User: What is the target, and where does the binder sit?

Reply: It is a CARD domain-containing protein from the mussel Mytilus galloprovincialis. The site is a helical surface with a hydrophobic strip, including phenylalanine, valine and isoleucine, bordered by polar and charged residues. All structures and binding changes here are computed, and none has been checked by experiment.

User: The target sequence is: MSVLPLFIDNVLERISKNMDHVHDEVLRKNCKFLKDNLKMEGLLDLMLEKGVFSPKMADEIRSKETTCDQTNTFFIILRRRGPKAFDVFMEGLKESSQTLVLERMEHSLGLDHVDQIH

The starting design, an 84-residue helical minibinder, is: MTIIEMFDYVLAQFDQIMRENNVTPKDREAFNLMKSELRIFKGMAQGILAGKADSPEAGRAFLAQKTKLLRDIIEDIREFKRAQ

Co-folded model of the target and the binder:
Amino acid sequence: MSVLPLFIDNVLERISKNMDHVHDEVLRKNCKFLKDNLKMEGLLDLMLEKGVFSPKMADEIRSKETTCDQTNTFFIILRRRGPKAFDVFMEGLKESSQTLVLERMEHSLGLDHVDQIH
Amino acid sequence: MTIIEMFDYVLAQFDQIMRENNVTPKDREAFNLMKSELRIFKGMAQGILAGKADSPEAGRAFLAQKTKLLRDIIEDIREFKRAQ
């Protein structure tokens, strides 16, 4: 049995657990902004189209009573789908032309600073 | 070793492991995803070190958490190389 798959799984798990804390902080700091600006219906349809969300996940999100709770649930589910789903989410913001949300997310994640450092 | 040097070391080690092993397309995708996530963490760490954190306490906590993450990954790399 090759040790490479075990190494990959272990490192992915460590990174995913660490990404959970980042997502929680970003969600908490930006909940009102996301509620006011995220166009979730179009984004959710795009996440379904790309296969990172299932119809059942979309139903769970839509079942929430407030936009803030829907947004919270969206990011909780996104976190559970793994690191690839996060990249698809960021691509989805770009594809749905949600530039304001994309720029806010990049700022909260520190990605604006990375663009100036190669 | 600084935290930025630790990020760069781990990223380089992932590239070396991919070069020295017959990685499947699925394994290569996993490595590329892990590199992408670590680059996000590195960018956040660079911003904190440049003084762009919202609070000094949050900045220090983030750097401590990512230092622990990097040390754990470096140990995984060492164990992987010992098992080869």
């Amino acid at each position: 049995m090759s040790v490479l798959p075990l190494f990959i799984d272990n490192v992915l798990e460590r990174i995913s657990k660490n990404m959970d804390h980042v997502h929680d902080e970003v969600l908490r700091k930006n909940c009102k902004f996301l509620k006011d600006n995220l166009k979730m219906e179009g984004l959710l349809d795009l996440m379904l189209e790309k296969g990172v969300f299932s119809p059942k996940m979309a139903d769970e999100i839509r079942s929430k009573e407030t936009t803030c709770d829907q947004t919270n649930t969206f990011f909780i589910i996104l976190r559970r789908r793994g690191p690839k789903a996060f990249d698809v989410f960021m691509e989805g913001l770009k594809e749905s032309s949600q530039t304001l949300v994309l720029e806010r997310m990049e700022h909260s994640l520190g990605l604006d600073h990375v663009d100036q450092i190669h | 070793m600084t935290i930025i040097e630790m990020f760069d070391y781990v990223l380089a080690q992932f590239d070396q492991i991919m070069r020295e092993n017959n990685v499947t397309p699925k394994d290569r995708e996993a490595f590329n995803l892990m590199k992408s996530e670590l680059r996000i963490f590195k960018g956040m760490a660079q911003g904190i070190l440049a003084g762009k954190a919202d609070s000094p306490e949050a900045g220090r906590a983030f750097l401590a958490q990512k230092t622990k993450l990097l040390r754990d990954i470096i140990e995984d790399i060492r164990e992987f190389k010992r098992a080869q």

What happens with the binder substitutions E37N and Q65N?

Reply: They give a predicted gain, and this variant becomes the current lead. On the binder's second helix, N37 still touches target I15 and M19 but removes a negative charge near target D87. On the third, N65 hydrogen-bonds to target N18, which glutamine only grazed. Either change could be responsible.

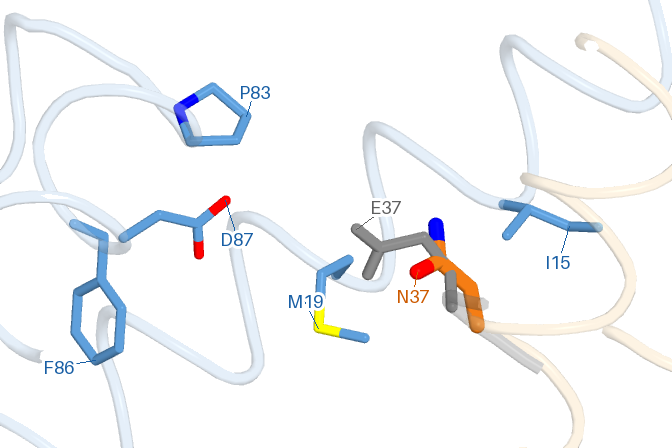
E37N near target I15, M19 and D87, with the old side chain gray, the new one orange and target residues blue. These views use one predicted model apiece and draw its polar contacts as dashes; the description keeps to bonds found in a majority of the models.

User: What about I40L with I73Y?

Reply: The pair is expected to hurt and is dropped. L40 loses isoleucine's contacts with target M19 and L111. Y73 hydrogen-bonds to the target backbone at V11 and I15, but binder F31 leaves target L4, F7 and I8. The bulky tyrosine may disturb the neighboring packing.

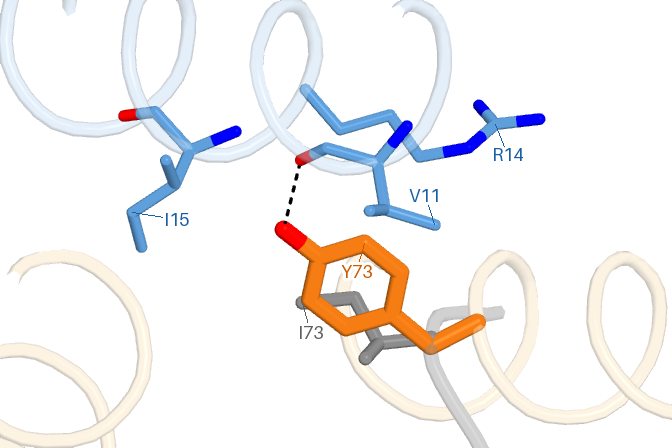
I73Y with target V11, R14 and I15.

User: And L33E?

Reply: The prediction is essentially unchanged, so the current lead stays. On the second helix, glutamate touches target L12 as leucine did, suggesting that this contact needs no strongly hydrophobic residue.

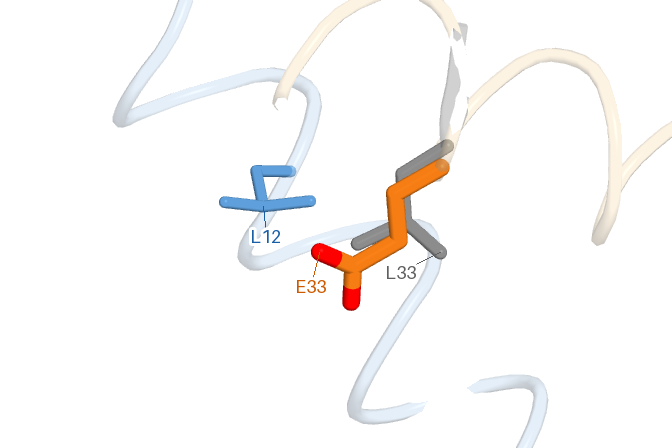
L33E beside target L12.

User: How does I40V fare?

Reply: It is predicted to be neutral, and I40 stays. The shorter valine keeps target M19 but no longer reaches L111, a contact that seems dispensable.

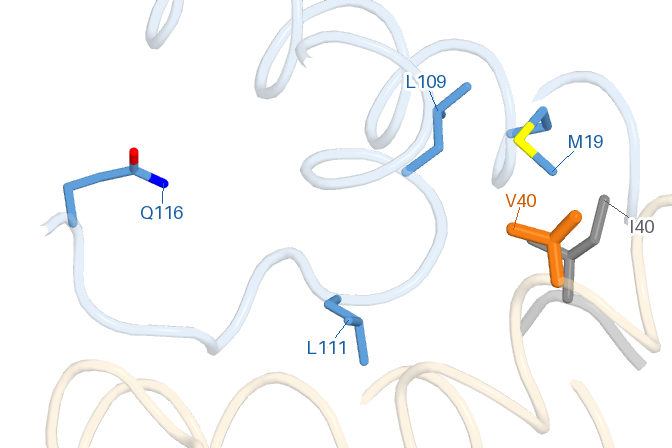
I40V with target M19, L109 and L111.

User: What do N21Q and F41M do?

Reply: Together they are expected to help, and both enter the current lead. Q21, in a binder loop, rests against target L4, which asparagine only brushed. M41, on the second helix, meets target N18, M19 and V22 just as phenylalanine did, though its flexible chain may fit more easily. Binder M44 also gains target V26, and binder D54 switches its salt bridge from target K29 to R28. Neither substitution can be credited separately.

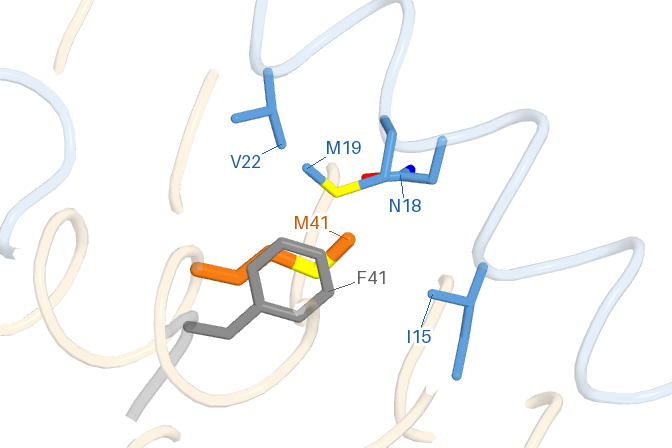
F41M among target I15, N18, M19 and V22.

User: What about I40Y and I73L?

Reply: No real change is predicted, and neither is kept. Y40 gives up target L111 but reaches V22 and V26, while L73 retains target V11 and I15 and adds R14. Meanwhile, binder M41 loses target V22 and binder M44 loses V26, so the tyrosine may simply take over its neighbors' contacts.

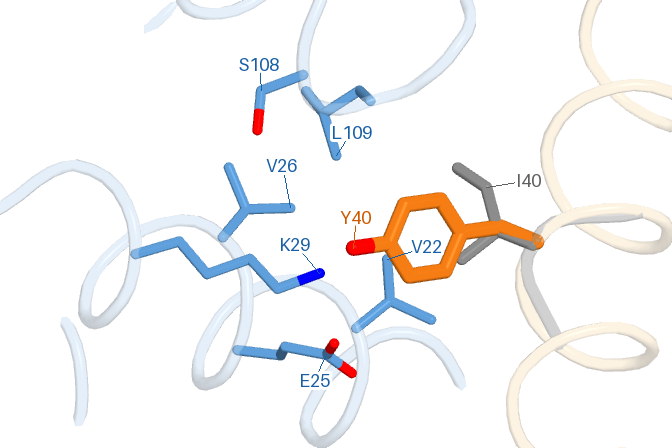
I40Y near target V22, V26 and L109, with the old binder laid onto the new pose.

User: And Q21F with N37T?

Reply: A large loss is predicted, so the current lead stands. F21 only skims target L4, while T37 keeps target I15 and M19. Farther away, binder D54 loses its salt bridge to target R28, and binder N65 and K66 disengage from target H21. Threonine's branching may suit this helix poorly, but the local contacts hardly explain so large a drop.

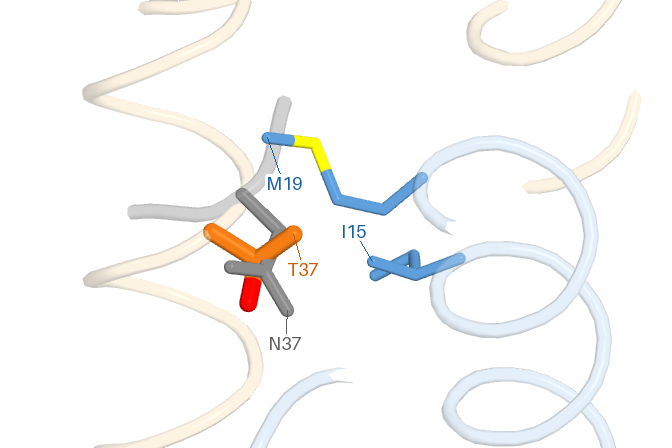
N37T with target I15 and M19.

User: What does M41L do?

Reply: It is expected to hurt, and M41 stays. Leucine holds target M19 but loses N18 and V22, and binder N65 loses its hydrogen bond to target N18. Methionine and phenylalanine both span that patch, so reach probably matters beyond hydrophobicity alone.

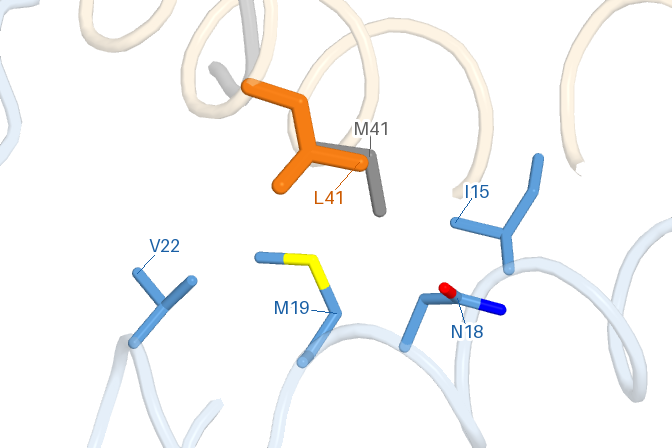
M41L with target N18, M19 and V22.

User: How about M34V and D76Y?

Reply: This variant brings a predicted loss and is set aside. On the second helix, the smaller V34 falls short of target I15. On the third, Y76 keeps target F7 and V11 and adds N10, but cannot form aspartate's salt bridge with target R14. Either missing interaction could matter.

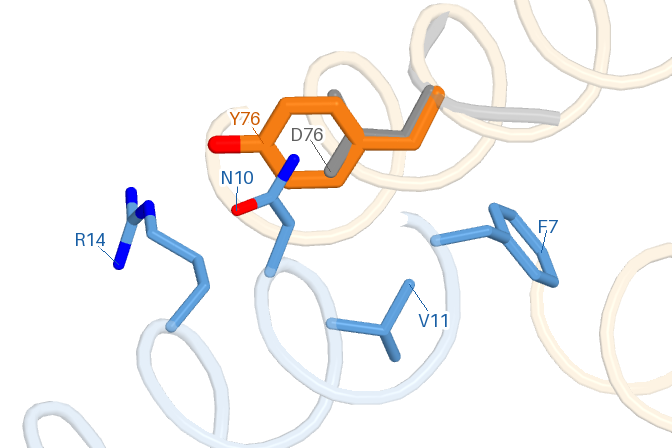
D76Y with target F7, N10, V11 and R14.

User: What about D27Q with N65Q?

Reply: These are expected to hurt, leaving the current lead in place. Q27, on the second helix, adds target L4 to its contact with I8. The longer Q65 hydrogen-bonds to target H21 instead of N18. That fits a preference for asparagine at binder position 65, although Q27 could share the blame.

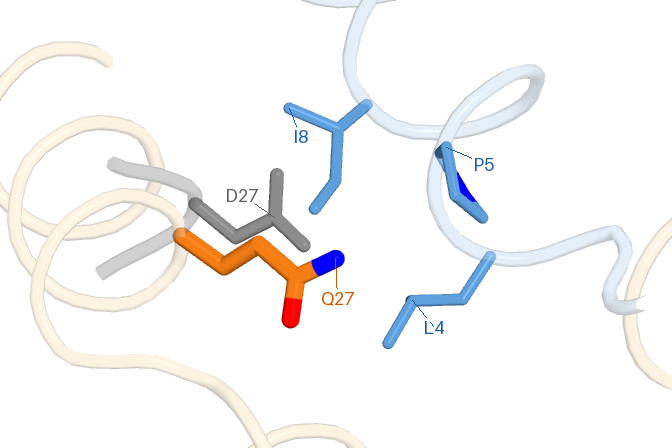
D27Q near target L4, P5 and I8.

User: And I17F with M34L?

Reply: The predicted result is about level, and neither is adopted. F17, on the first helix, lies against target F7 as isoleucine did. L34 preserves methionine's contacts with target V11, L12 and I15, though binder F14 loses target V11. These hydrophobic replacements appear to be tolerated.

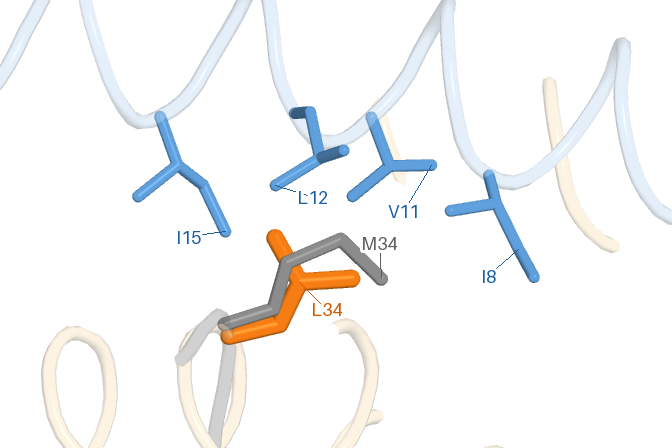
M34L with target V11, L12 and I15.

User: How do Q21L and V23S fare?

Reply: They make little predicted difference and are not carried forward. In the binder loop, L21 touches target L4 as glutamine did, and S23 loses only valine's marginal contact with it. This edge of the interface seems permissive toward such exchanges.

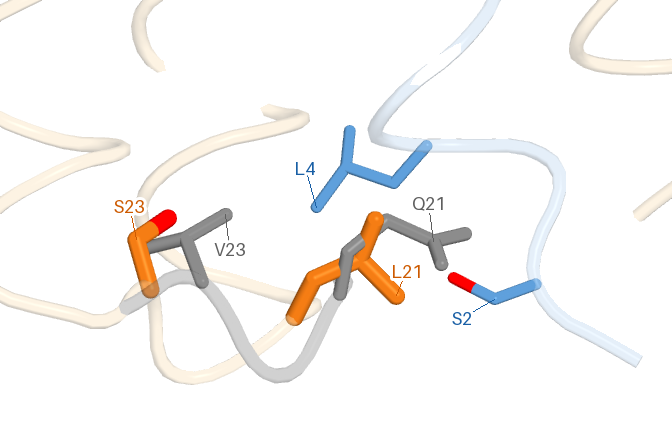
Q21L and V23S near target S2 and L4.

User: What happens with M44N and D76V?

Reply: They are expected to hurt badly, and both are dropped. On the second helix, methionine lay against target V22, V26 and L109, a hydrophobic patch that the short, polar N44 hardly reaches. V76 retains target F7 and V11 but forfeits the R14 salt bridge. Weakening two separate parts of the interface may explain the size of the loss.

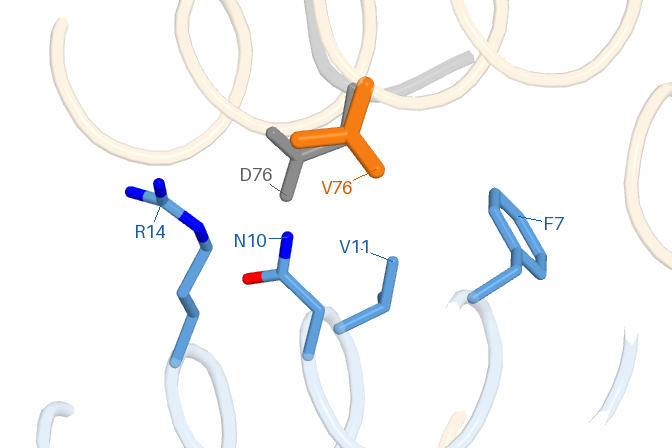
D76V with target F7, N10, V11 and R14.

User: What about G43S?

Reply: It yields a predicted gain and joins the current lead. Glycine only grazed target G110, and serine only grazes L109 and G110, so contacts do not explain the result. Serine may steady the binder's second helix, since glycine favors helices poorly.

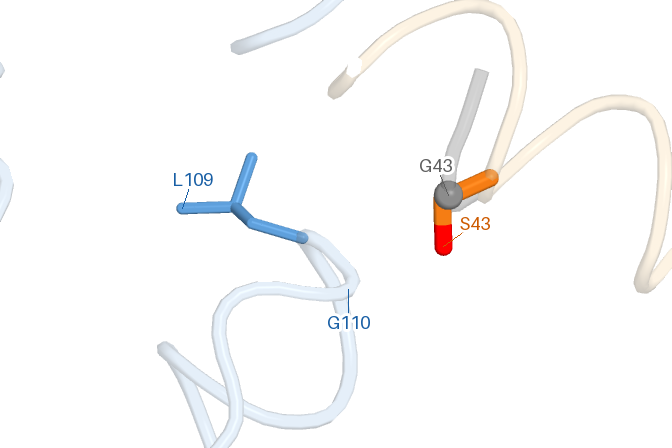
G43S beside target L109 and G110.

User: And F62L with D76F?

Reply: The outcome is a predicted loss, so neither is kept. On the third helix, L62 largely withdraws from target E25, where phenylalanine rested. F76 touches target F7, N10, V11 and R14, but offers the arginine no opposite charge. Each replacement of D76 accompanies a loss, which points to the salt bridge, though each comes with another substitution.

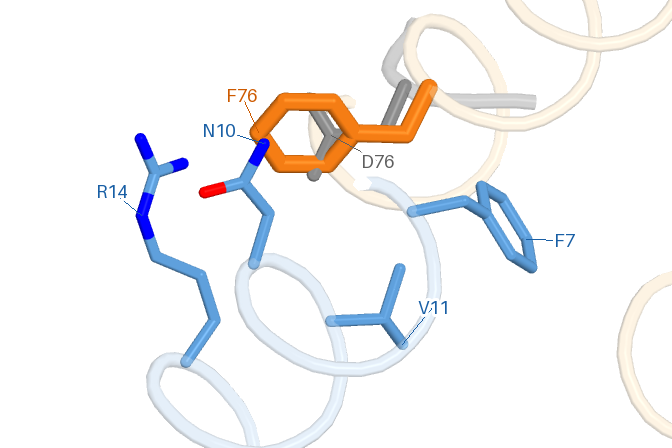
D76F with target F7, N10, V11 and R14.

User: What do N65V and K66I do?

Reply: They are expected to hurt, and the current lead holds. V65 still touches target H21 but cannot hydrogen-bond to N18. I66 makes no lasting contact, whereas lysine hydrogen-bonded to both. This polar patch probably needs polar partners.

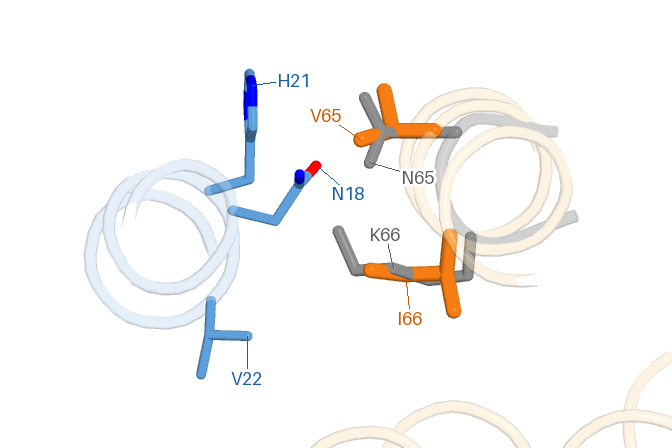
N65V and K66I near target N18, H21 and V22.

User: How about N37D with I40F?

Reply: The predicted loss is large, and the variant is discarded. D37 keeps target I15 and M19, while F40 trades target L111 for M19. Binder D54 also loses its salt bridge to target R28. Restoring a negative charge at position 37 may be costly, as may the rigid ring at 40, although the variant with tyrosine there came out level. The contacts do not settle it.

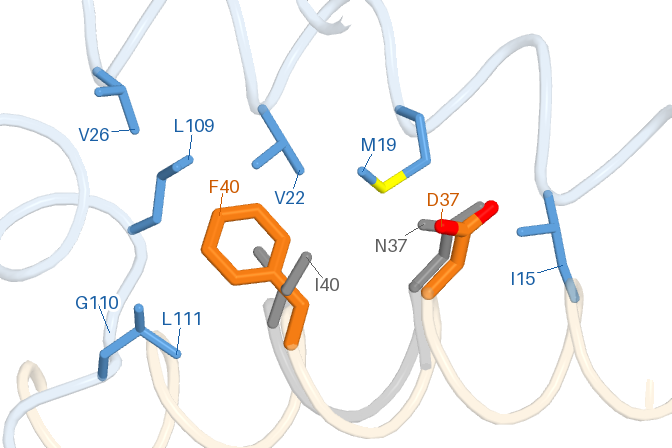
I40F and N37D near target I15, M19, L109 and L111.

User: Which design is best overall?

Reply: The one carrying N21Q, E37N, F41M, G43S and Q65N. It shows a large predicted gain over the start, and its interface is modelled with confidence.

Its sequence is: MTIIEMFDYVLAQFDQIMREQNVTPKDREAFNLMKSNLRIMKSMAQGILAGKADSPEAGRAFLANKTKLLRDIIEDIREFKRAQ

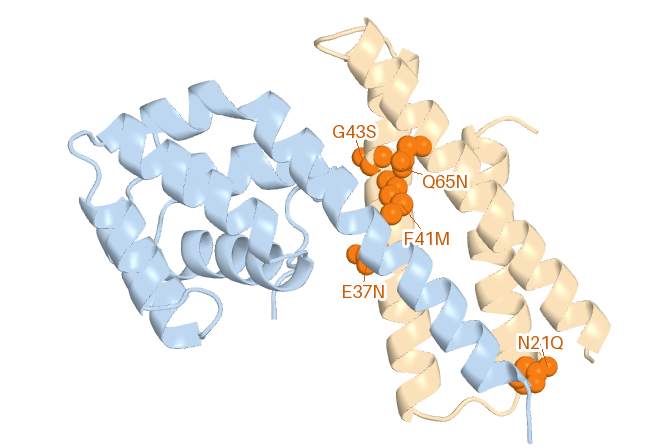
The whole final complex, with the target pale blue, the binder pale orange and side chains that differ from the start as orange spheres.

User: What does this target want from a binder?

Reply: The predictions favor hydrophobic cover for target L4, F7, I8, V11, L12 and I15, supplied by binder F31, M34, L38, I73, I77 and F80, though several of these are never varied. Leucine appears acceptable at 34 and 73. Toward target M19, V22 and V26, they favor long, flexible hydrophobic side chains, as in binder M41 and M44.

Along the polar border, they favor an acid at binder position 76 for target R14, with D72 alongside, and hydrogen-bonding N65 and K66 for target N18 and H21. Neutral asparagine is preferred at binder position 37, and serine over glycine at 43.

The predictions argue against leucine at 41 and, less certainly because the substitutions come in pairs, against an acid or threonine at 37, a short polar residue at 44, tyrosine at 73, and hydrophobic replacements for the polar partners of target R14, N18 and H21.